The target is FMN reductase (NADH) RutF.

Target sequence: MTTALTMAPTENTNKSLASHEFREAMSRLGASVHLLASAGPAGRIGATVSSVCSVSDDPATLLVCLNRSAKVNQIVKDNGVFCINTLIHDHTDLSNVFAGQGDLPMEERFAKGSWGTLATGSPVLESARVSFDCHIKEVTEVGTHSVLFGEVVAARLGEFAPALIYLDRNYHSV

Starting minibinder sequence: NKEEELKYLLIRIQIYAYAMERLPNKFLEKLEELEEAIEDDDASDEEIEKAFEEAIDVRDIFIRAAKEYEETVEKFKEVLAQ

All structures and outcomes here are computed predictions, and none comes from an experiment.

## Round 1: Arg22Met + Arg64Tyr

Q: Binder Arg22, in helix 1, hydrogen-bonds to the backbone of target Lys77 and Asp78. Binder Arg64, in helix 2, rests on target Pro41 and hydrogen-bonds to its backbone. Might Arg22Met + Arg64Tyr be expected to bind more poorly than the starting design?

A: Yes, poorer binding is expected, and the variant cannot be placed reliably on the target. Losing arginines that donate hydrogen bonds to backbone carbonyls is a plausible cause, though neither replacement can be blamed alone.

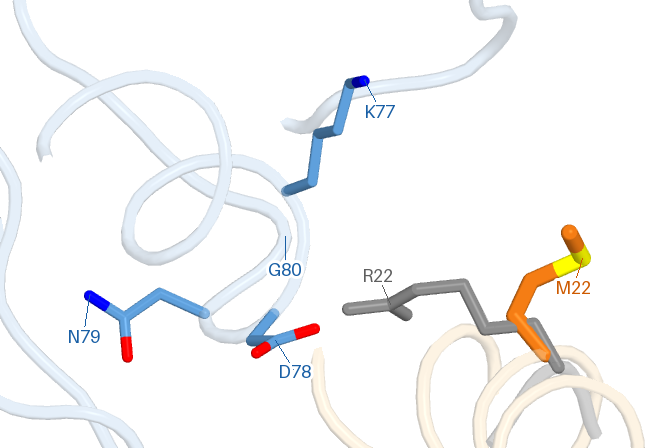
Arg22Met laid onto the earlier pose, with the old side chain gray, the new one orange, and target Lys77, Asp78, Asn79 and Gly80 blue. Each close-up shows one of several predicted models, with close polar atoms joined by dashes; only those that persist from model to model count as bonds in the text.

## Round 2: Arg12Gln

Q: Binder Arg12, in helix 1, hydrogen-bonds to the target's loop backbone at Ala119 and Thr120 and lies against Thr120. Does Arg12Gln undermine what the starting design does well?

A: Yes, predicted binding falls, and the pose is uncertain. Glutamine can donate hydrogen bonds, but it is shorter and uncharged, so it may hold this loop less well.

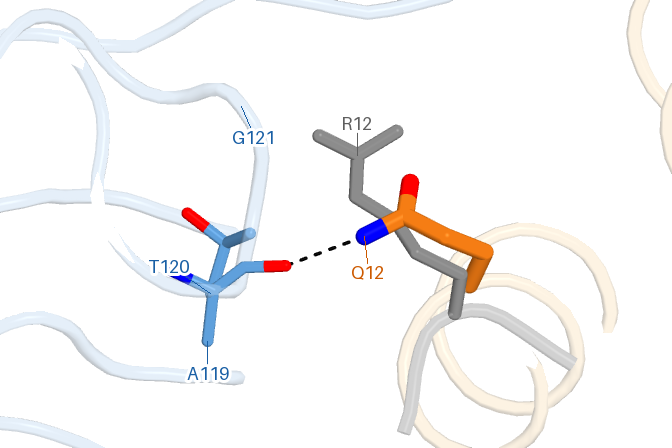
Arg12Gln beside target Ala119, Thr120 and Gly121.

## Round 3: Arg12Trp

Q: How does binding shift, if at all, when Arg12Trp puts an aromatic side chain in place of the same loop-binding arginine?

A: It is predicted to shift downward, with no dependable pose. Tryptophan's rigid rings probably cannot reproduce the way arginine's flexible, charged tip reaches backbone oxygens.

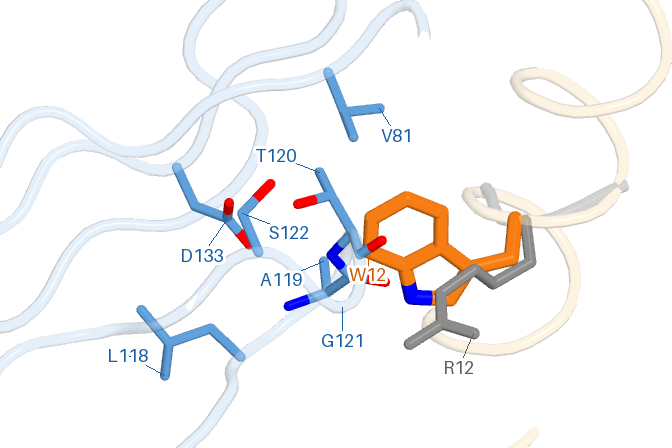
Arg12Trp laid onto the earlier pose, near target Val81, Asp133 and Leu118 through Ser122.

## Round 4: Arg64Leu + Ala65Arg

Q: Binder Arg64 and Ala65 both sit against target Pro41, and Arg64 also hydrogen-bonds to its backbone. Weaker or stronger: the binder with Arg64Leu + Ala65Arg?

A: Weaker, by prediction, and its placement is unresolved. Leucine's side chain cannot form the hydrogen bond, and arginine may crowd the space alanine occupied. Either or both could be responsible.

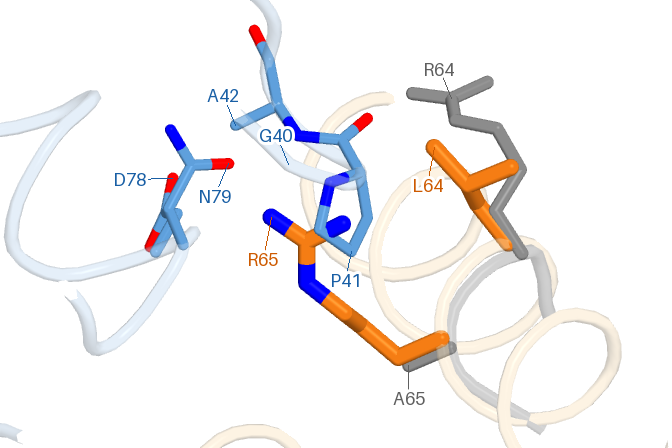
Arg64Leu + Ala65Arg laid onto the earlier pose, near target Gly40, Pro41, Ala42, Asp78 and Asn79.

## Round 5: Ile15Val

Q: Binder Ile15, in helix 1, nestles among target Val81, Thr120 and His135. Should Ile15Val bind worse than the best design so far, still the starting one?

A: Yes, it is expected to bind worse. No trustworthy pose emerges, but valine is one carbon smaller and may leave this patch underfilled.

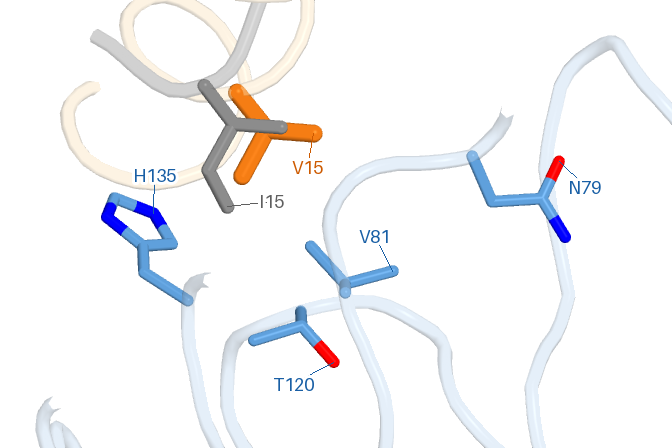
Ile15Val with target Asn79, Val81, Thr120 and His135.

## Round 6: Ile11Arg

Q: Binder Ile11, in helix 1, leans on Val153 in a target strand. What impact does Ile11Arg have on binding strength?

A: Predicted strength decreases, and the binding geometry is unclear. A long, charged side chain is probably a poor substitute for compact isoleucine against nonpolar valine.

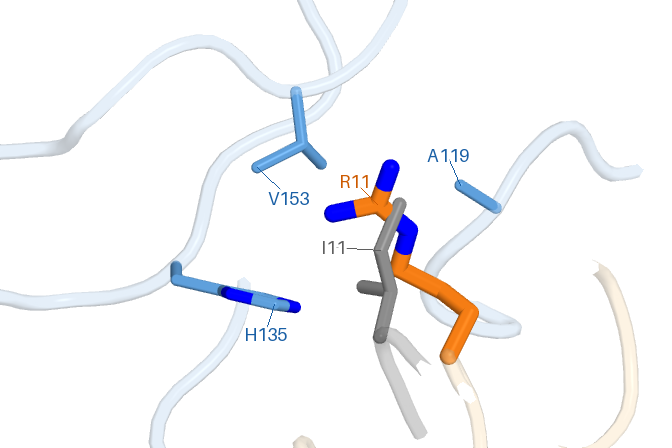
Ile11Arg with target Ala119, His135 and Val153.

## Round 7: Glu68Met

Q: Binder Glu68, in helix 2, has no consistent contact with the target. Might Glu68Met be expected to bind more poorly?

A: No, it is predicted to bind far better, and it becomes the best design so far. Met68 settles against target Gly40 and Pro41. This loop segment offers a nonpolar surface that likely suits methionine better than a carboxylate, which is costly to remove from water.

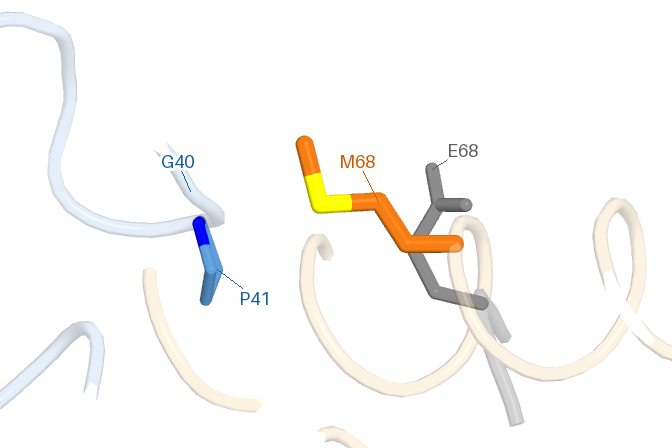
Glu68Met beside target Gly40 and Pro41.

## Round 8: Ile15Met + Met68Phe

Q: Binder Ile15 touches target Val81, Thr120 and His135, while binder Met68 covers target Gly40 and Pro41. Does Ile15Met + Met68Phe undermine the best design so far?

A: Yes, predicted binding is far worse. Met15 keeps only Val81, and Phe68 only Pro41. Unbranched methionine may fill isoleucine's site poorly, but this round cannot separate the two effects.

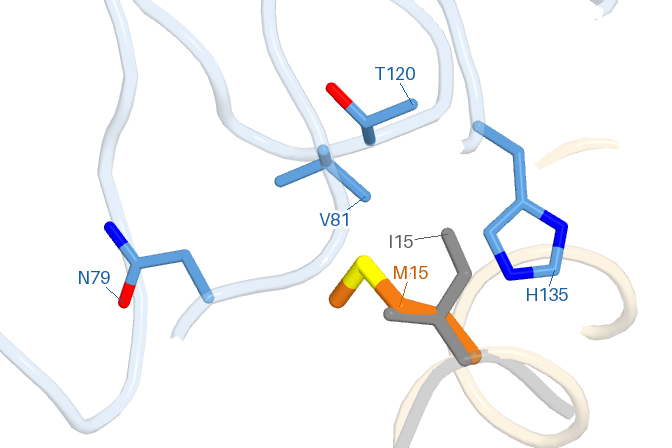
Ile15Met with target Asn79, Val81, Thr120 and His135.

## Round 9: Tyr8Leu

Q: Binder Tyr8, in helix 1, lies against target Leu118 and Ala119. How does binding shift, if at all, with Tyr8Leu?

A: Predicted binding hardly shifts, so Tyr8 stays. Leu8 touches only Ala119, and binder Arg12 loses a hydrogen bond to the backbone of target Leu118. Nonpolar contact with Ala119 may be enough here.

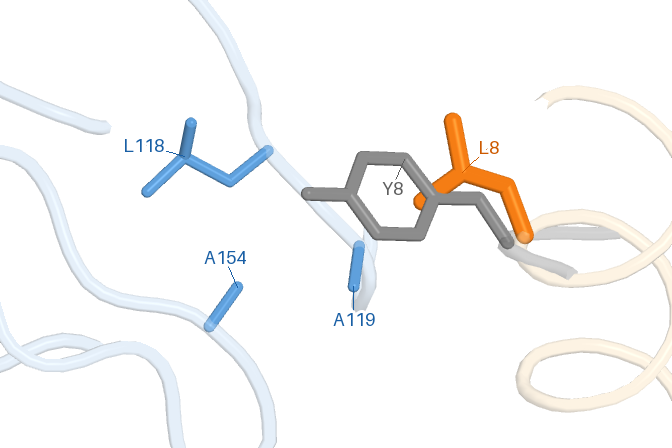
Tyr8Leu with target Leu118, Ala119 and Ala154.

## Round 10: Ala65Lys

Q: The small binder residue Ala65 meets target Pro41. Weaker or stronger: the binder with Ala65Lys?

A: Far weaker, according to the prediction, and without a reliable pose. Helix 2 probably passes too close to the target loop to accommodate lysine.

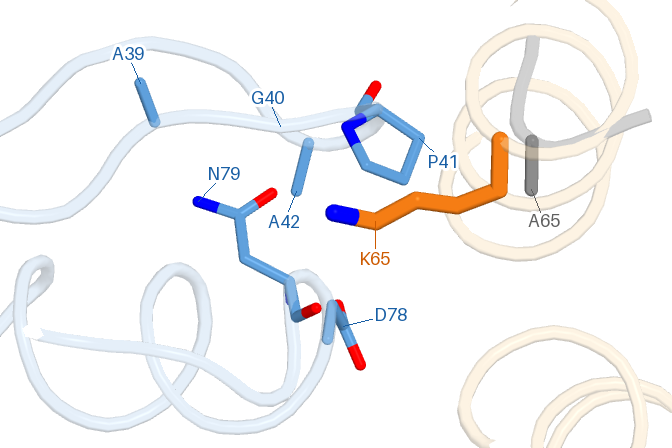
Ala65Lys laid onto the earlier pose, near target Ala39 through Ala42, Asp78 and Asn79.

## Round 11: Lys26Arg

Q: Binder Lys26, in helix 1, forms a salt bridge with Asp78 in a target helix. Should Lys26Arg bind worse than the best design so far?

A: No, better binding is predicted, and the replacement is carried forward with Met68. Arg26 keeps the salt bridge and also reaches target Gln74, while binder Leu23 gains contact with Asp78. Arginine's broad, flat tip likely adds packing while preserving the charge pairing.

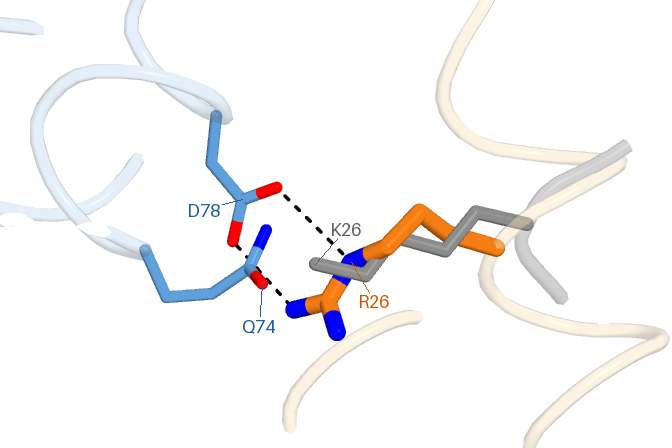
Lys26Arg beside target Gln74 and Asp78.

## Round 12: Ala65Ile

Q: Ala65Ile puts a larger nonpolar side chain where the binder's alanine touches target Pro41. What is the impact on binding strength?

A: Computed strength decreases sharply, and the pose is in doubt. Since uncharged isoleucine fares badly, as lysine does, size is the likely problem.

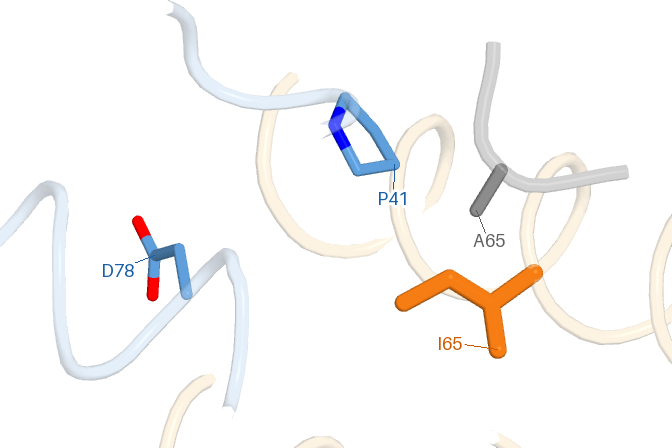
Ala65Ile with target Pro41 and Asp78.

## Round 13: Arg22Glu

Q: Binder Arg22 donates hydrogen bonds to the backbone of target Lys77 and Asp78. Might Arg22Glu be expected to bind more poorly?

A: Yes, far poorer binding is expected. Glu22 finds no lasting partner, and binder Ile11 loses contact with target Val153. Glutamate cannot donate those hydrogen bonds and may be repelled by Asp78.

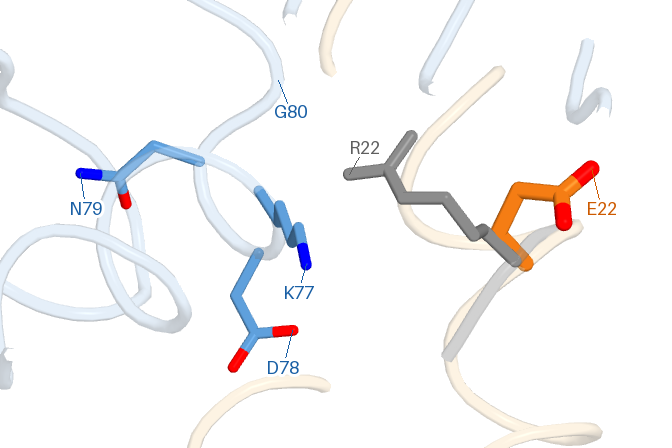
Arg22Glu with target Lys77, Asp78, Asn79 and Gly80.

## Round 14: Met68Tyr

Q: Binder Met68 rests on target Gly40 and Pro41. Does Met68Tyr undermine the best design so far?

A: No, it keeps pace in the prediction, and Met68 stays. Tyr68 touches only Pro41, so covering the proline may matter most. This hints that Ile15Met is the costlier replacement in round 8, although tyrosine is an imperfect stand-in for phenylalanine.

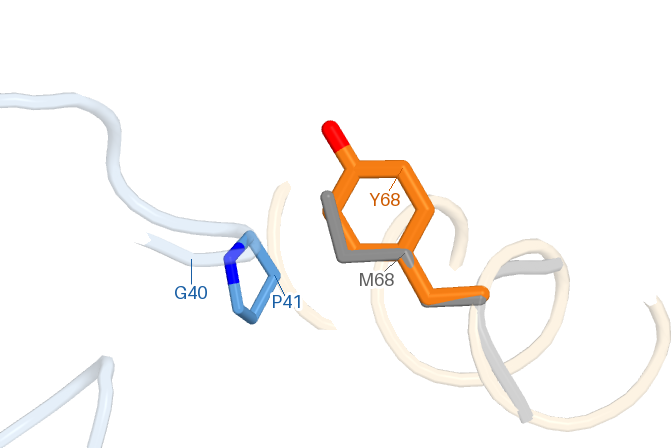
Met68Tyr beside target Gly40 and Pro41.

## Round 15: Ile11Met

Q: In the best design so far, binder Ile11 contacts target Ala119 and Val153. How does binding shift, if at all, with Ile11Met?

A: Modelled binding shifts downward. Met11 keeps both partners, so its own contacts do not explain the drop. Binder Tyr8 does lose touch with target Ala154, suggesting that isoleucine's branched shape may seat the helix better.

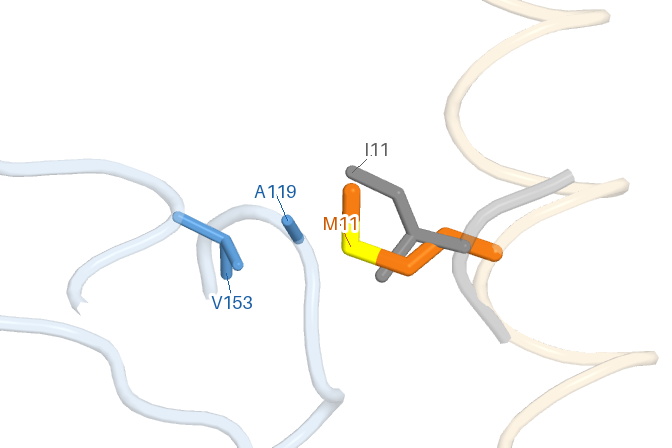
Ile11Met with target Ala119 and Val153.

## Round 16: Gln14Glu + Tyr18Glu

Q: In binder helix 1, Gln14 has no regular target partner, and Tyr18 lies against target His135. Weaker or stronger: the binder with Gln14Glu + Tyr18Glu?

A: Stronger, by prediction, and both replacements are kept. Glu14 touches His135 and forms a salt bridge with target Lys137, while Glu18 hydrogen-bonds to His135. Carboxylates plausibly complement the positive charge and hydrogen-bond donors on this strand, though neither replacement is tested alone.

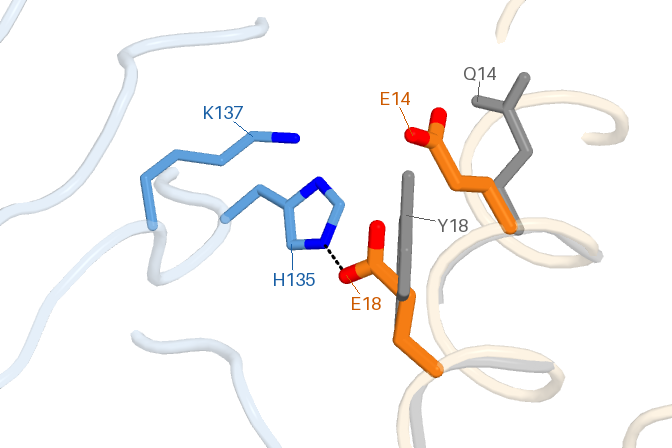
Gln14Glu + Tyr18Glu beside target His135 and Lys137.

## The final design and the target's preferences

The best design overall carries Gln14Glu + Tyr18Glu + Lys26Arg + Glu68Met. It is predicted to bind far better than the starting design, with a confidently modelled interface.

Final sequence: NKEEELKYLLIRIEIYAEAMERLPNRFLEKLEELEEAIEDDDASDEEIEKAFEEAIDVRDIFIRAAKMYEETVEKFKEVLAQ

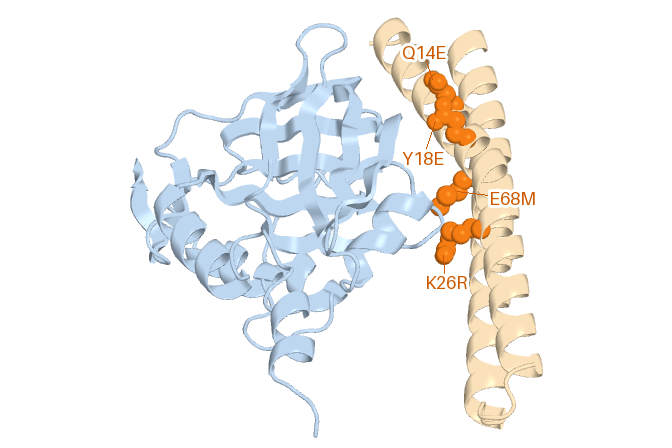
The whole final complex, with the target pale blue, the binder pale orange and side chains that differ from the start as orange spheres.

On binder helix 1, the predictions favor isoleucine at position 11, against target Ala119 and Val153, and at 15, against target Val81, Thr120 and His135. They favor arginines at 12 and 22 for hydrogen bonds to the target backbone, and another at 26 beside target Gln74 and Asp78. Glutamates at 14 and 18, taken together, suit target His135 and Lys137. Position 8 accepts tyrosine or leucine.

On binder helix 2, the predictions favor close packing around target Pro41, with a small alanine at 65 and methionine or tyrosine at 68. Binder Arg64 adds a hydrogen bond to the backbone there, though its separate value is untested.

The changes to avoid, by these predictions, are extra bulk at binder position 65, glutamate at 22 or 68, loss of arginine at 12, and altered size, shape or charge at 11 and 15.